The target was the ribosomal silencing factor RsfS from Bacteroidia.

Target sequence: MAIKEKKSETKKLLSKVVSSIQDKKGKDIISIDLSKIDNSITNYFVICSASSTTQADAIYDEIMEKVHVDLNIKPFHREGYENSEWILIDYFDLVVHIFLEDVRNFYKLEDLWADGIIKRYQNVD

Starting nanobody, numbered sequentially like the target: QVQLVESGGGLVQAGGSLRLSCAASGSISNIIAMGWYRQAPGKQRELVAAIIARRPTMYADSVKGRFTLSRDNAKNTVYLQMNSLKPEDTAVYYCNVVLNDSYWGQGTQVTVSS

The predicted pose of the binder on its target:
């Protein structure tokens, strides 16, 4: 069914995004499953922290490259890659947020999605 | 580079309504996020409503169904319509717009008497 196939593709995208963040040592990776929230058109948010703008850029580039090469998926929209304090990659069903740690703590975006199902991923050293 | 000016706060009885406005001095068309925060005395700042990643507005659970965020792009203005106000909504309300930098309004006091 079309809904089941779309869910499978979104799960592949989620997995690829998380592994790309881990490959570049992104920290404090969470996903927020919003699929059961009626007014949400996005199924997942993925949020991670970077220690520097250089690392944030590396994470951004890795996600963009791996998702394109491995899944043939391009983002609908991107913002914040010029100064790299908060980078957003919008793939429709999944939105990636890459923050400098102090910027993440300042905005506390995950508080808006307290009703979503949060999964935490292991940091890779 | 962008200045935000809030207005529309004040004193209102419980059950009443207020409309907050946030006028920007420049274009807000290419934003990461825009929205409203509030902070009550002795409490941490709380995100109230936001448009993030050009998605439909998200609201804090405490205000869903009562508050409506809207924008007028021709006027570079963001609004927060607050209905069915409760004393718990008493706070200073801040407009926020995030582009390459973060811009904040000065804050506007909302006081809801019981």
């Amino acid at each position: 069914m079309a809904i089941k196939e779309k869910k499978s593709e979104t799960k592949k995208l989620l997995s690829k995004v998380v592994s790309s963040i881990q490959d570049k040592k992104g920290k404090d990776i969470i996903s927020i499953d919003l699929s059961k929230i009626d007014n949400s058109i996005t199924n997942y948010f993925v949020i991670c922290s970077a220690s520097s703008t250089t690392q944030a850029d590396a994470i951004y580039d890795e996600i963009m490259e791996k998702v394109h090469v491995d899944l043939n998926i391009k983002p609908f929209h991107r913002e914040g890659y010029e100064n790299s304090e908060w980078i957003l990659i919008d793939y429709f069903d999944l939105v990636v947020h890459i923050f400098l740690e102090d910027v993440r703590n300042f905005y506390k975006l995950e508080d808006l999605w307290a009703d979503g199902i949060i999964k935490r991923y292991q940091n890779v050293d | 580079q962008v200045q935000l000016v809030e207005s529309g706060g004040g004193l209102v009885q419980a059950g009443g309504s207020l409309r907050l406005s946030c006028a920007a001095s420049g274009s807000i068309s290419n934003i990461i996020a825009m929205g409203w925060y509030r902070q009550a005395p002795g409490k941490q700042r709380e995100l109230v409503a936001a448009i993030i990643a050009r998605r439909p507005t998200m609201y804090a659970d405490s205000v869903k169904g009562r508050f409506t965020l809207s924008r007028d792009n021709a006027k570079n203005t963001v609004y927060l319509q607050m209905n069915s106000l409760k004393p718990e909504d008493t706070a200073v309300y801040y407009c926020n717009v995030v582009l390459n930098d973060s811009y904040w309004g000065q804050g506007t006091q909302v006081t809801v008497s019981s």

All structures were computed, and every effect reported here reflects a prediction about the interface rather than a measurement.

The first variant was Met58Gly, in the binder's CDR2, where methionine had rested against target Leu112 and Trp113. The modelled interface improved, and this variant became the incumbent. Glycine only grazed those residues, while binder Ile32 gained contact with target Leu88. Removing the side chain may have let the loop settle differently, but the contacts did not explain the gain.

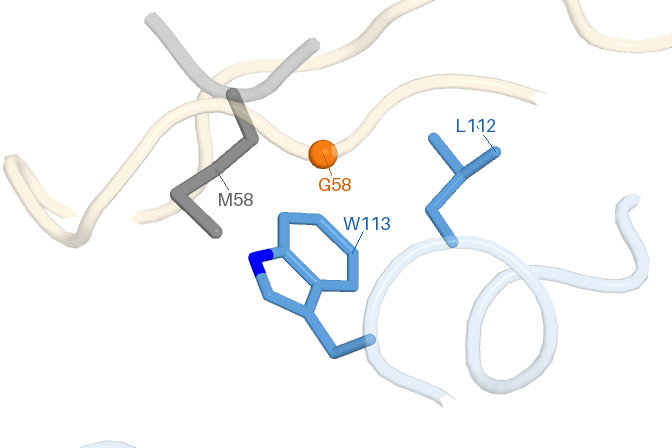
Met58Gly beside target Leu112 and Trp113, with the old side chain gray, the new one orange and target residues blue. Throughout, dashed lines are the polar contacts of just the one model drawn; a bond that most other predictions lack is treated as absent in the text.

Asn30Gly + Ile32Leu altered CDR1, where asparagine had brushed target His77 and isoleucine had lain against Glu79 and Leu88. The predicted effect was neutral, and the incumbent stayed. Leucine kept both contacts and also reached target Trp86, suggesting that a similar hydrophobic side chain could serve here.

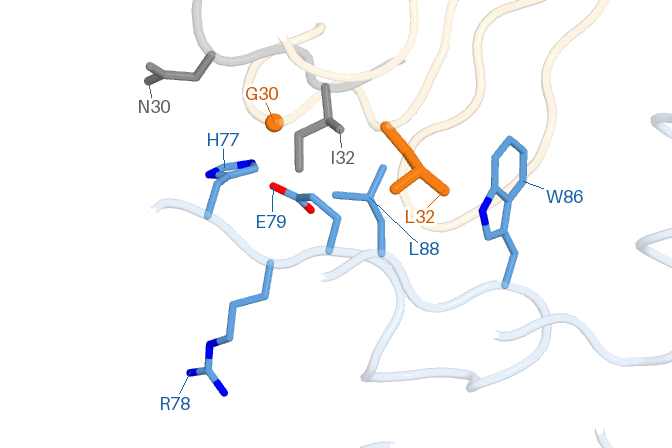
Asn30Gly + Ile32Leu with target His77, Glu79, Trp86 and Leu88.

Ile32Val + Arg54Lys shortened the same isoleucine and replaced a CDR2 arginine that only skimmed target Phe76. The modelled interface was essentially unchanged, so neither substitution was kept. Valine still met target Glu79 and Leu88, and lysine made no stable contact, consistent with a peripheral role for position 54.

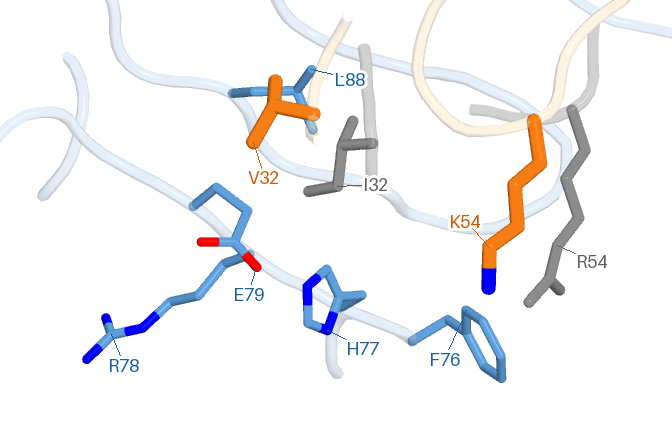
Ile32Val + Arg54Lys with target Phe76, Glu79 and Leu88.

Arg54Tyr + Tyr59Arg changed that arginine and a CDR2 tyrosine at the fringe of target Leu112. The pair was computed to be neutral and was set aside. Tyr54 lay against target His77 and Arg59 remained marginal, while binder Leu47 lost target Leu109. An aromatic contact at this edge apparently added little.

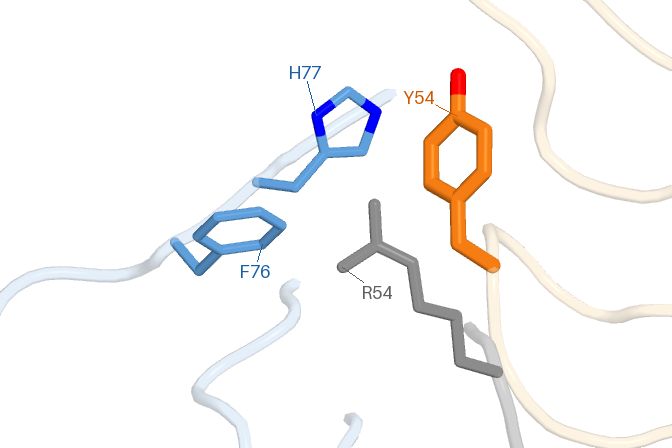
Arg54Tyr with target Phe76 and His77.

Pro56Ile + Asn100Asp replaced a CDR2 proline lightly touching target Asp38 and Trp113, and a CDR3 asparagine lightly touching Glu82. The predicted effect was strongly positive, and both substitutions entered the incumbent. Ile56 nestled against target Thr42, Phe45 and Trp113, plausibly burying more nonpolar surface. Asp100 met target Gly80 and hydrogen-bonded to the backbone of Glu82 and Asn83, despite sharing the charge of Glu82. This variant alone could not apportion the credit.

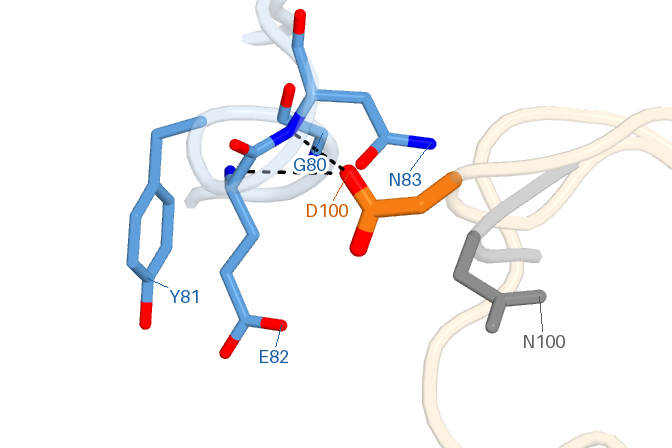
Asn100Asp with target Gly80, Glu82 and Asn83, the old binder overlaid on the new pose.

In Ile31Tyr + Ile52Ser, the CDR1 isoleucine had scarcely reached target Glu79, whereas the CDR2 isoleucine had sat against Phe45, Leu109 and Trp113. The modelled interface deteriorated sharply, and the variant was dropped. The binder could no longer be placed reliably. Small, polar serine probably left the hydrophobic patch unfilled, although the tyrosine may have contributed.

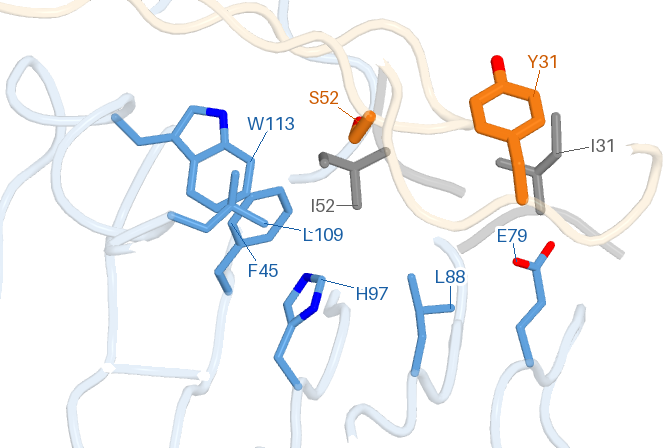
Ile31Tyr + Ile52Ser with target Phe45, Glu79, Leu109 and Trp113.

Leu99Lys changed a CDR3 residue with no persistent target contact. It made no appreciable difference to the prediction and was not retained. Lysine also stayed clear of the target, which probably explained the tolerance, although neighboring Asp100 lost some backbone hydrogen bonds.

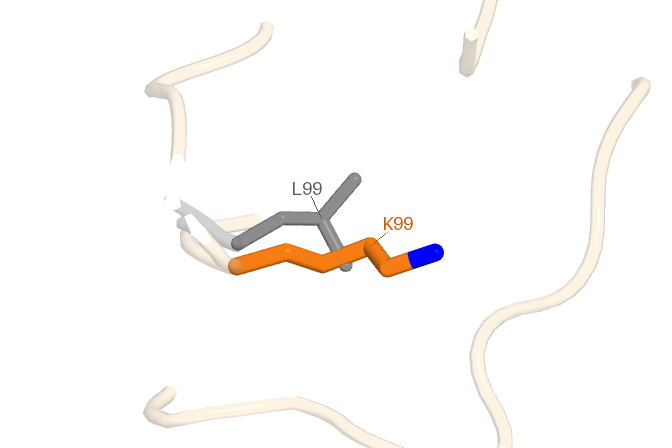
Leu99Lys, with no target residue close enough to be drawn.

Ile52Phe + Val98Ser enlarged the residue on the Phe45, Leu109 and Trp113 patch and replaced a CDR3 valine lying against target Trp86 and Tyr107. The combination was computed to be highly unfavorable and was discarded. Phe52 additionally reached target Leu88 and His97, while Ser98 kept Trp86 and hydrogen-bonded to Tyr107. Crowding by the ring, reduced hydrophobic contact at position 98, or both may have outweighed these additions.

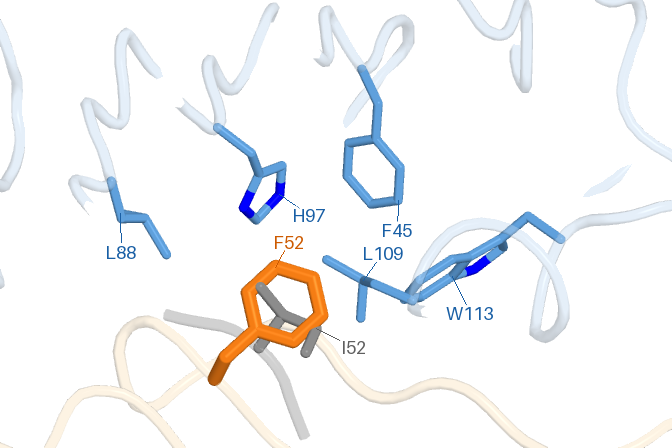
Ile52Phe with target Phe45, Leu88, His97, Leu109 and Trp113.

Asp100Asn restored the original residue where aspartate had engaged target Gly80, Glu82 and Asn83. The modelled interface held level, and the incumbent kept aspartate. Asparagine hydrogen-bonded to Glu82 and, through its own backbone, to Asn83. Because the reversion cost little, Pro56Ile had probably supplied most of the earlier gain.

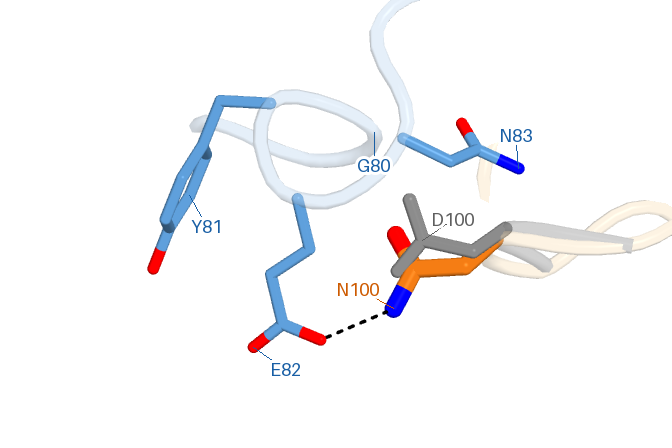
Asp100Asn with target Gly80, Glu82 and Asn83.

Asp101Pro removed a CDR3 side chain that had hydrogen-bonded to target Asn83. The predicted effect was negligible, leaving the incumbent in place. Proline only brushed Asn83, but binder Asp100 formed a new hydrogen bond to it, which may have compensated.

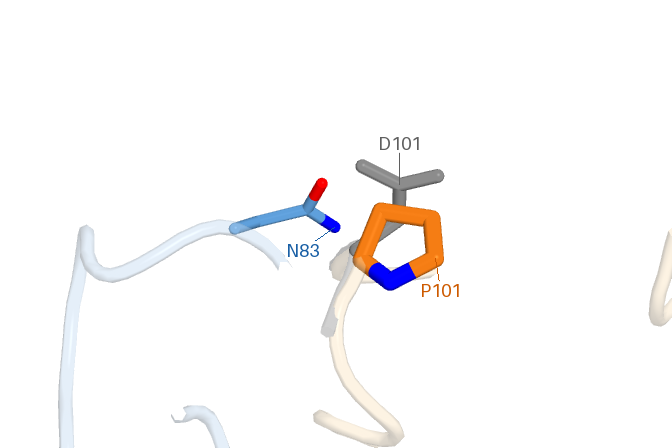
Asp101Pro with target Asn83.

Ile32Glu introduced a charge where isoleucine had contacted target Glu79, Trp86 and Leu88. The modelled interface deteriorated markedly, and the substitution was rejected. Glutamate retained only Glu79. Unlike leucine and valine, it placed a carboxylate beside an acidic residue and a nonpolar surface, probably incurring both repulsion and a cost for shedding water.

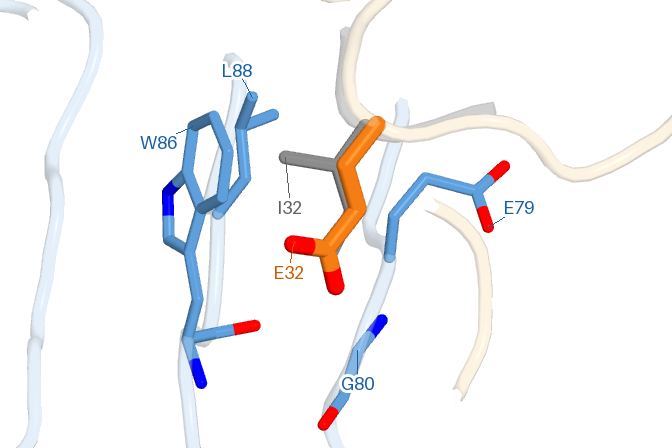
Ile32Glu with target Glu79, Trp86 and Leu88.

Ala33Leu + Arg54Ser enlarged a CDR1 alanine resting on target Trp86 and shortened the arginine, which now grazed His77. The pair was computed to be favorable and became the incumbent. Leu33 stayed on Trp86, and Ser54 had no steady partner. Elsewhere in the binder, Tyr37 gained contact with target Tyr107, and Arg55 hydrogen-bonded to Thr42 while losing Ile41. Leucine may have covered the tryptophan ring more fully, but neither substitution was tested alone.

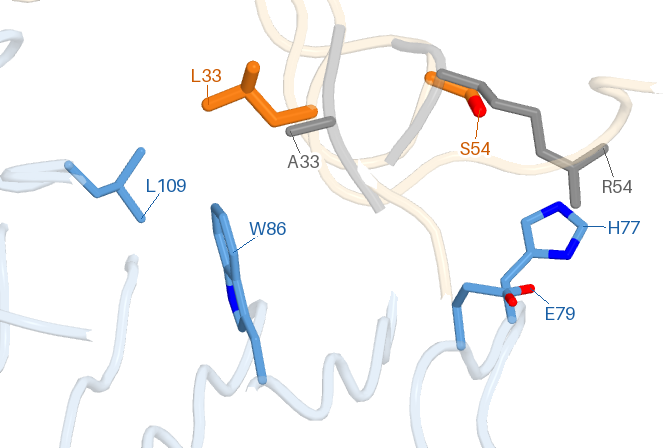
Ala33Leu + Arg54Ser with target His77, Glu79, Trp86 and Leu109.

Asn30Tyr + Val98Gly replaced the asparagine near target His77 and Glu79 and removed the side chain contacting Trp86 and Tyr107. The predicted effect was negative, so the incumbent stood. Tyr30 met target Phe76 and His77 and hydrogen-bonded to Asp90, but Gly98 lost both aromatic partners, and binder Tyr37 lost its hydrogen bond to the Tyr107 backbone. Gains at the edge apparently could not offset these losses.

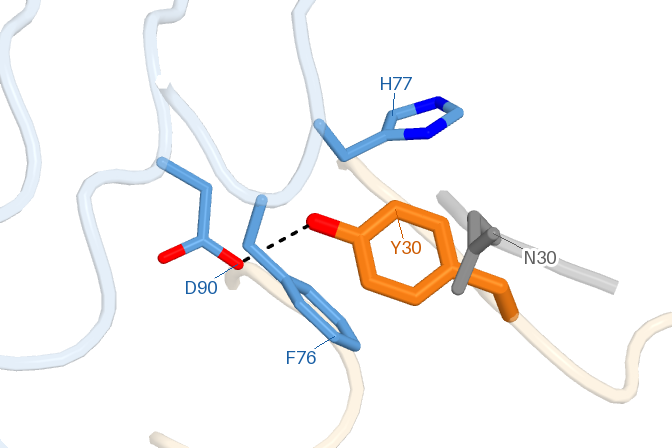
Asn30Tyr with target Phe76, His77 and Asp90, the old binder overlaid on the new pose.

Ile52Met placed an unbranched hydrophobic residue where isoleucine had contacted target Phe45, Leu109 and Trp113. This was computed to be strongly unfavorable and was not adopted. Methionine traded Phe45 for Trp86, and binder Arg45 and Ala53 lost their packing against target Phe106 and Leu88, respectively. Together with the serine and phenylalanine variants, this suggested that the site needed isoleucine's compact, branched shape as well as its hydrophobicity.

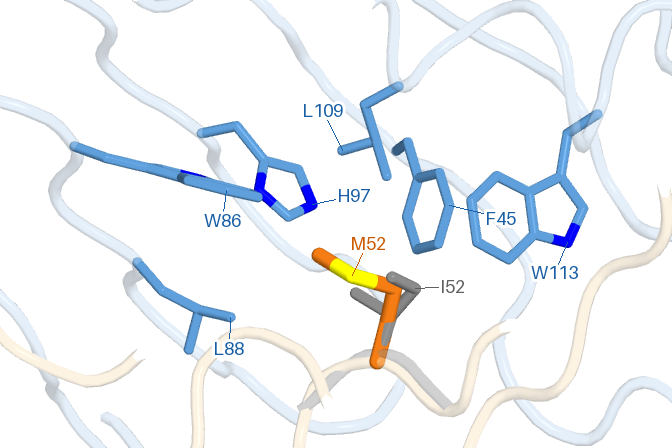
Ile52Met with target Phe45, Trp86, Leu109 and Trp113.

Leu33Pro changed the CDR1 residue lying on target Trp86. The modelled interface deteriorated severely, and leucine was kept. Proline still touched Trp86, but the binder shifted, and its Ile32 lost target Trp86 and Leu88. Since both alanine and leucine had been accommodated, proline's constrained backbone and missing amide hydrogen were the likely cause.

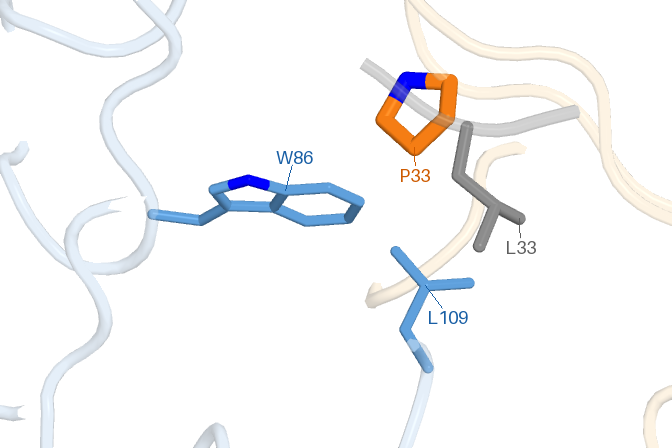
Leu33Pro with target Trp86 and Leu109.

Asn96Leu + Asp100Leu replaced two polar CDR3 residues, one grazing target Tyr107 and the other hydrogen-bonded to the backbone of Glu82 and Asn83. The predicted effect was negative, and the pair was dropped. Leu96 settled against Tyr107, while Leu100 still touched Glu82 and Asn83 but kept only the hydrogen bond made by its own backbone. Losing polar side-chain bonds may have been responsible, although Leu96 could not be excluded.

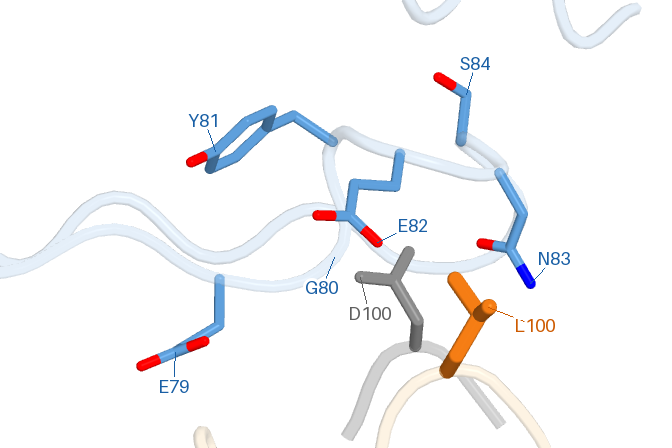
Asp100Leu with target Glu79, Gly80, Glu82 and Asn83.

Asp100Asn was tested again on the newer incumbent, in which aspartate bonded to the same target loop and lay near acidic Glu79 and Glu82. The modelled interface was about the same, and aspartate remained. Asparagine preserved the backbone hydrogen bonds without the like charges, suggesting that hydrogen bonding mattered more here than charge.

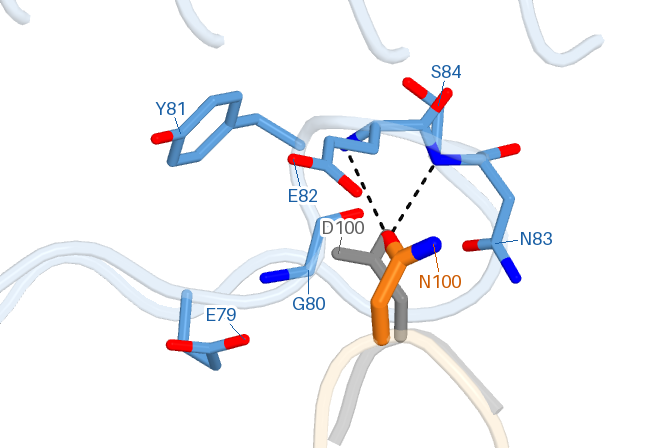
Asp100Asn with target Glu79, Gly80, Glu82 and Asn83.

The best design overall carried Ala33Leu + Arg54Ser + Pro56Ile + Met58Gly + Asn100Asp. Its interface was predicted with confidence and was computed to be far more favorable than that of the starting nanobody.

Final sequence: QVQLVESGGGLVQAGGSLRLSCAASGSISNIILMGWYRQAPGKQRELVAAIIASRITGYADSVKGRFTLSRDNAKNTVYLQMNSLKPEDTAVYYCNVVLDDSYWGQGTQVTVSS

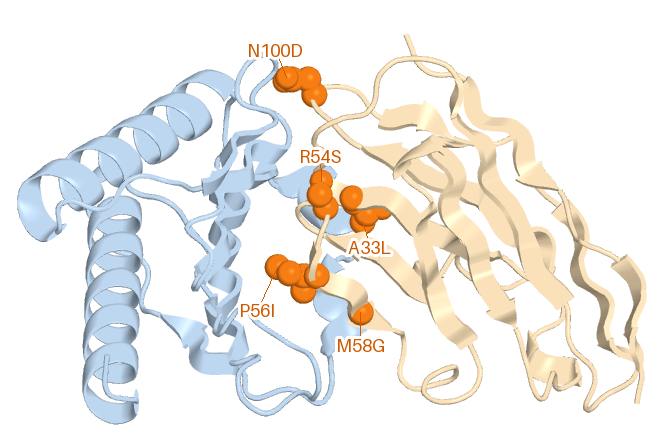
The final complex, with the target pale blue, the binder pale orange and side chains that differ from the start as orange spheres.

The predictions favored a binder with closely fitted aliphatic side chains on the target's hydrophobic surface. These were Ile52 against target Phe45, Leu109 and Trp113, Ile56 against Thr42 and Phe45, and isoleucine, leucine or valine at position 32 near Leu88. Binder Leu33 on target Trp86 and Val98 against Trp86 and Tyr107 extended this surface, although their contributions were not isolated. Glycine was preferred to methionine at binder position 58, aspartate or asparagine suited position 100, and positions 54, 99 and 101 were tolerant.

Other modelled contacts were never varied. Binder Arg55 and Lys64 formed salt bridges with target Asp90 and Asp115, respectively, and framework Tyr37, Arg45 and Trp104 held target Phe106 and Tyr107. The predictions argued against reshaping binder position 52, placing an acid at 32 or introducing proline at 33 and, less certainly, against shrinking Val98 or making position 100 nonpolar.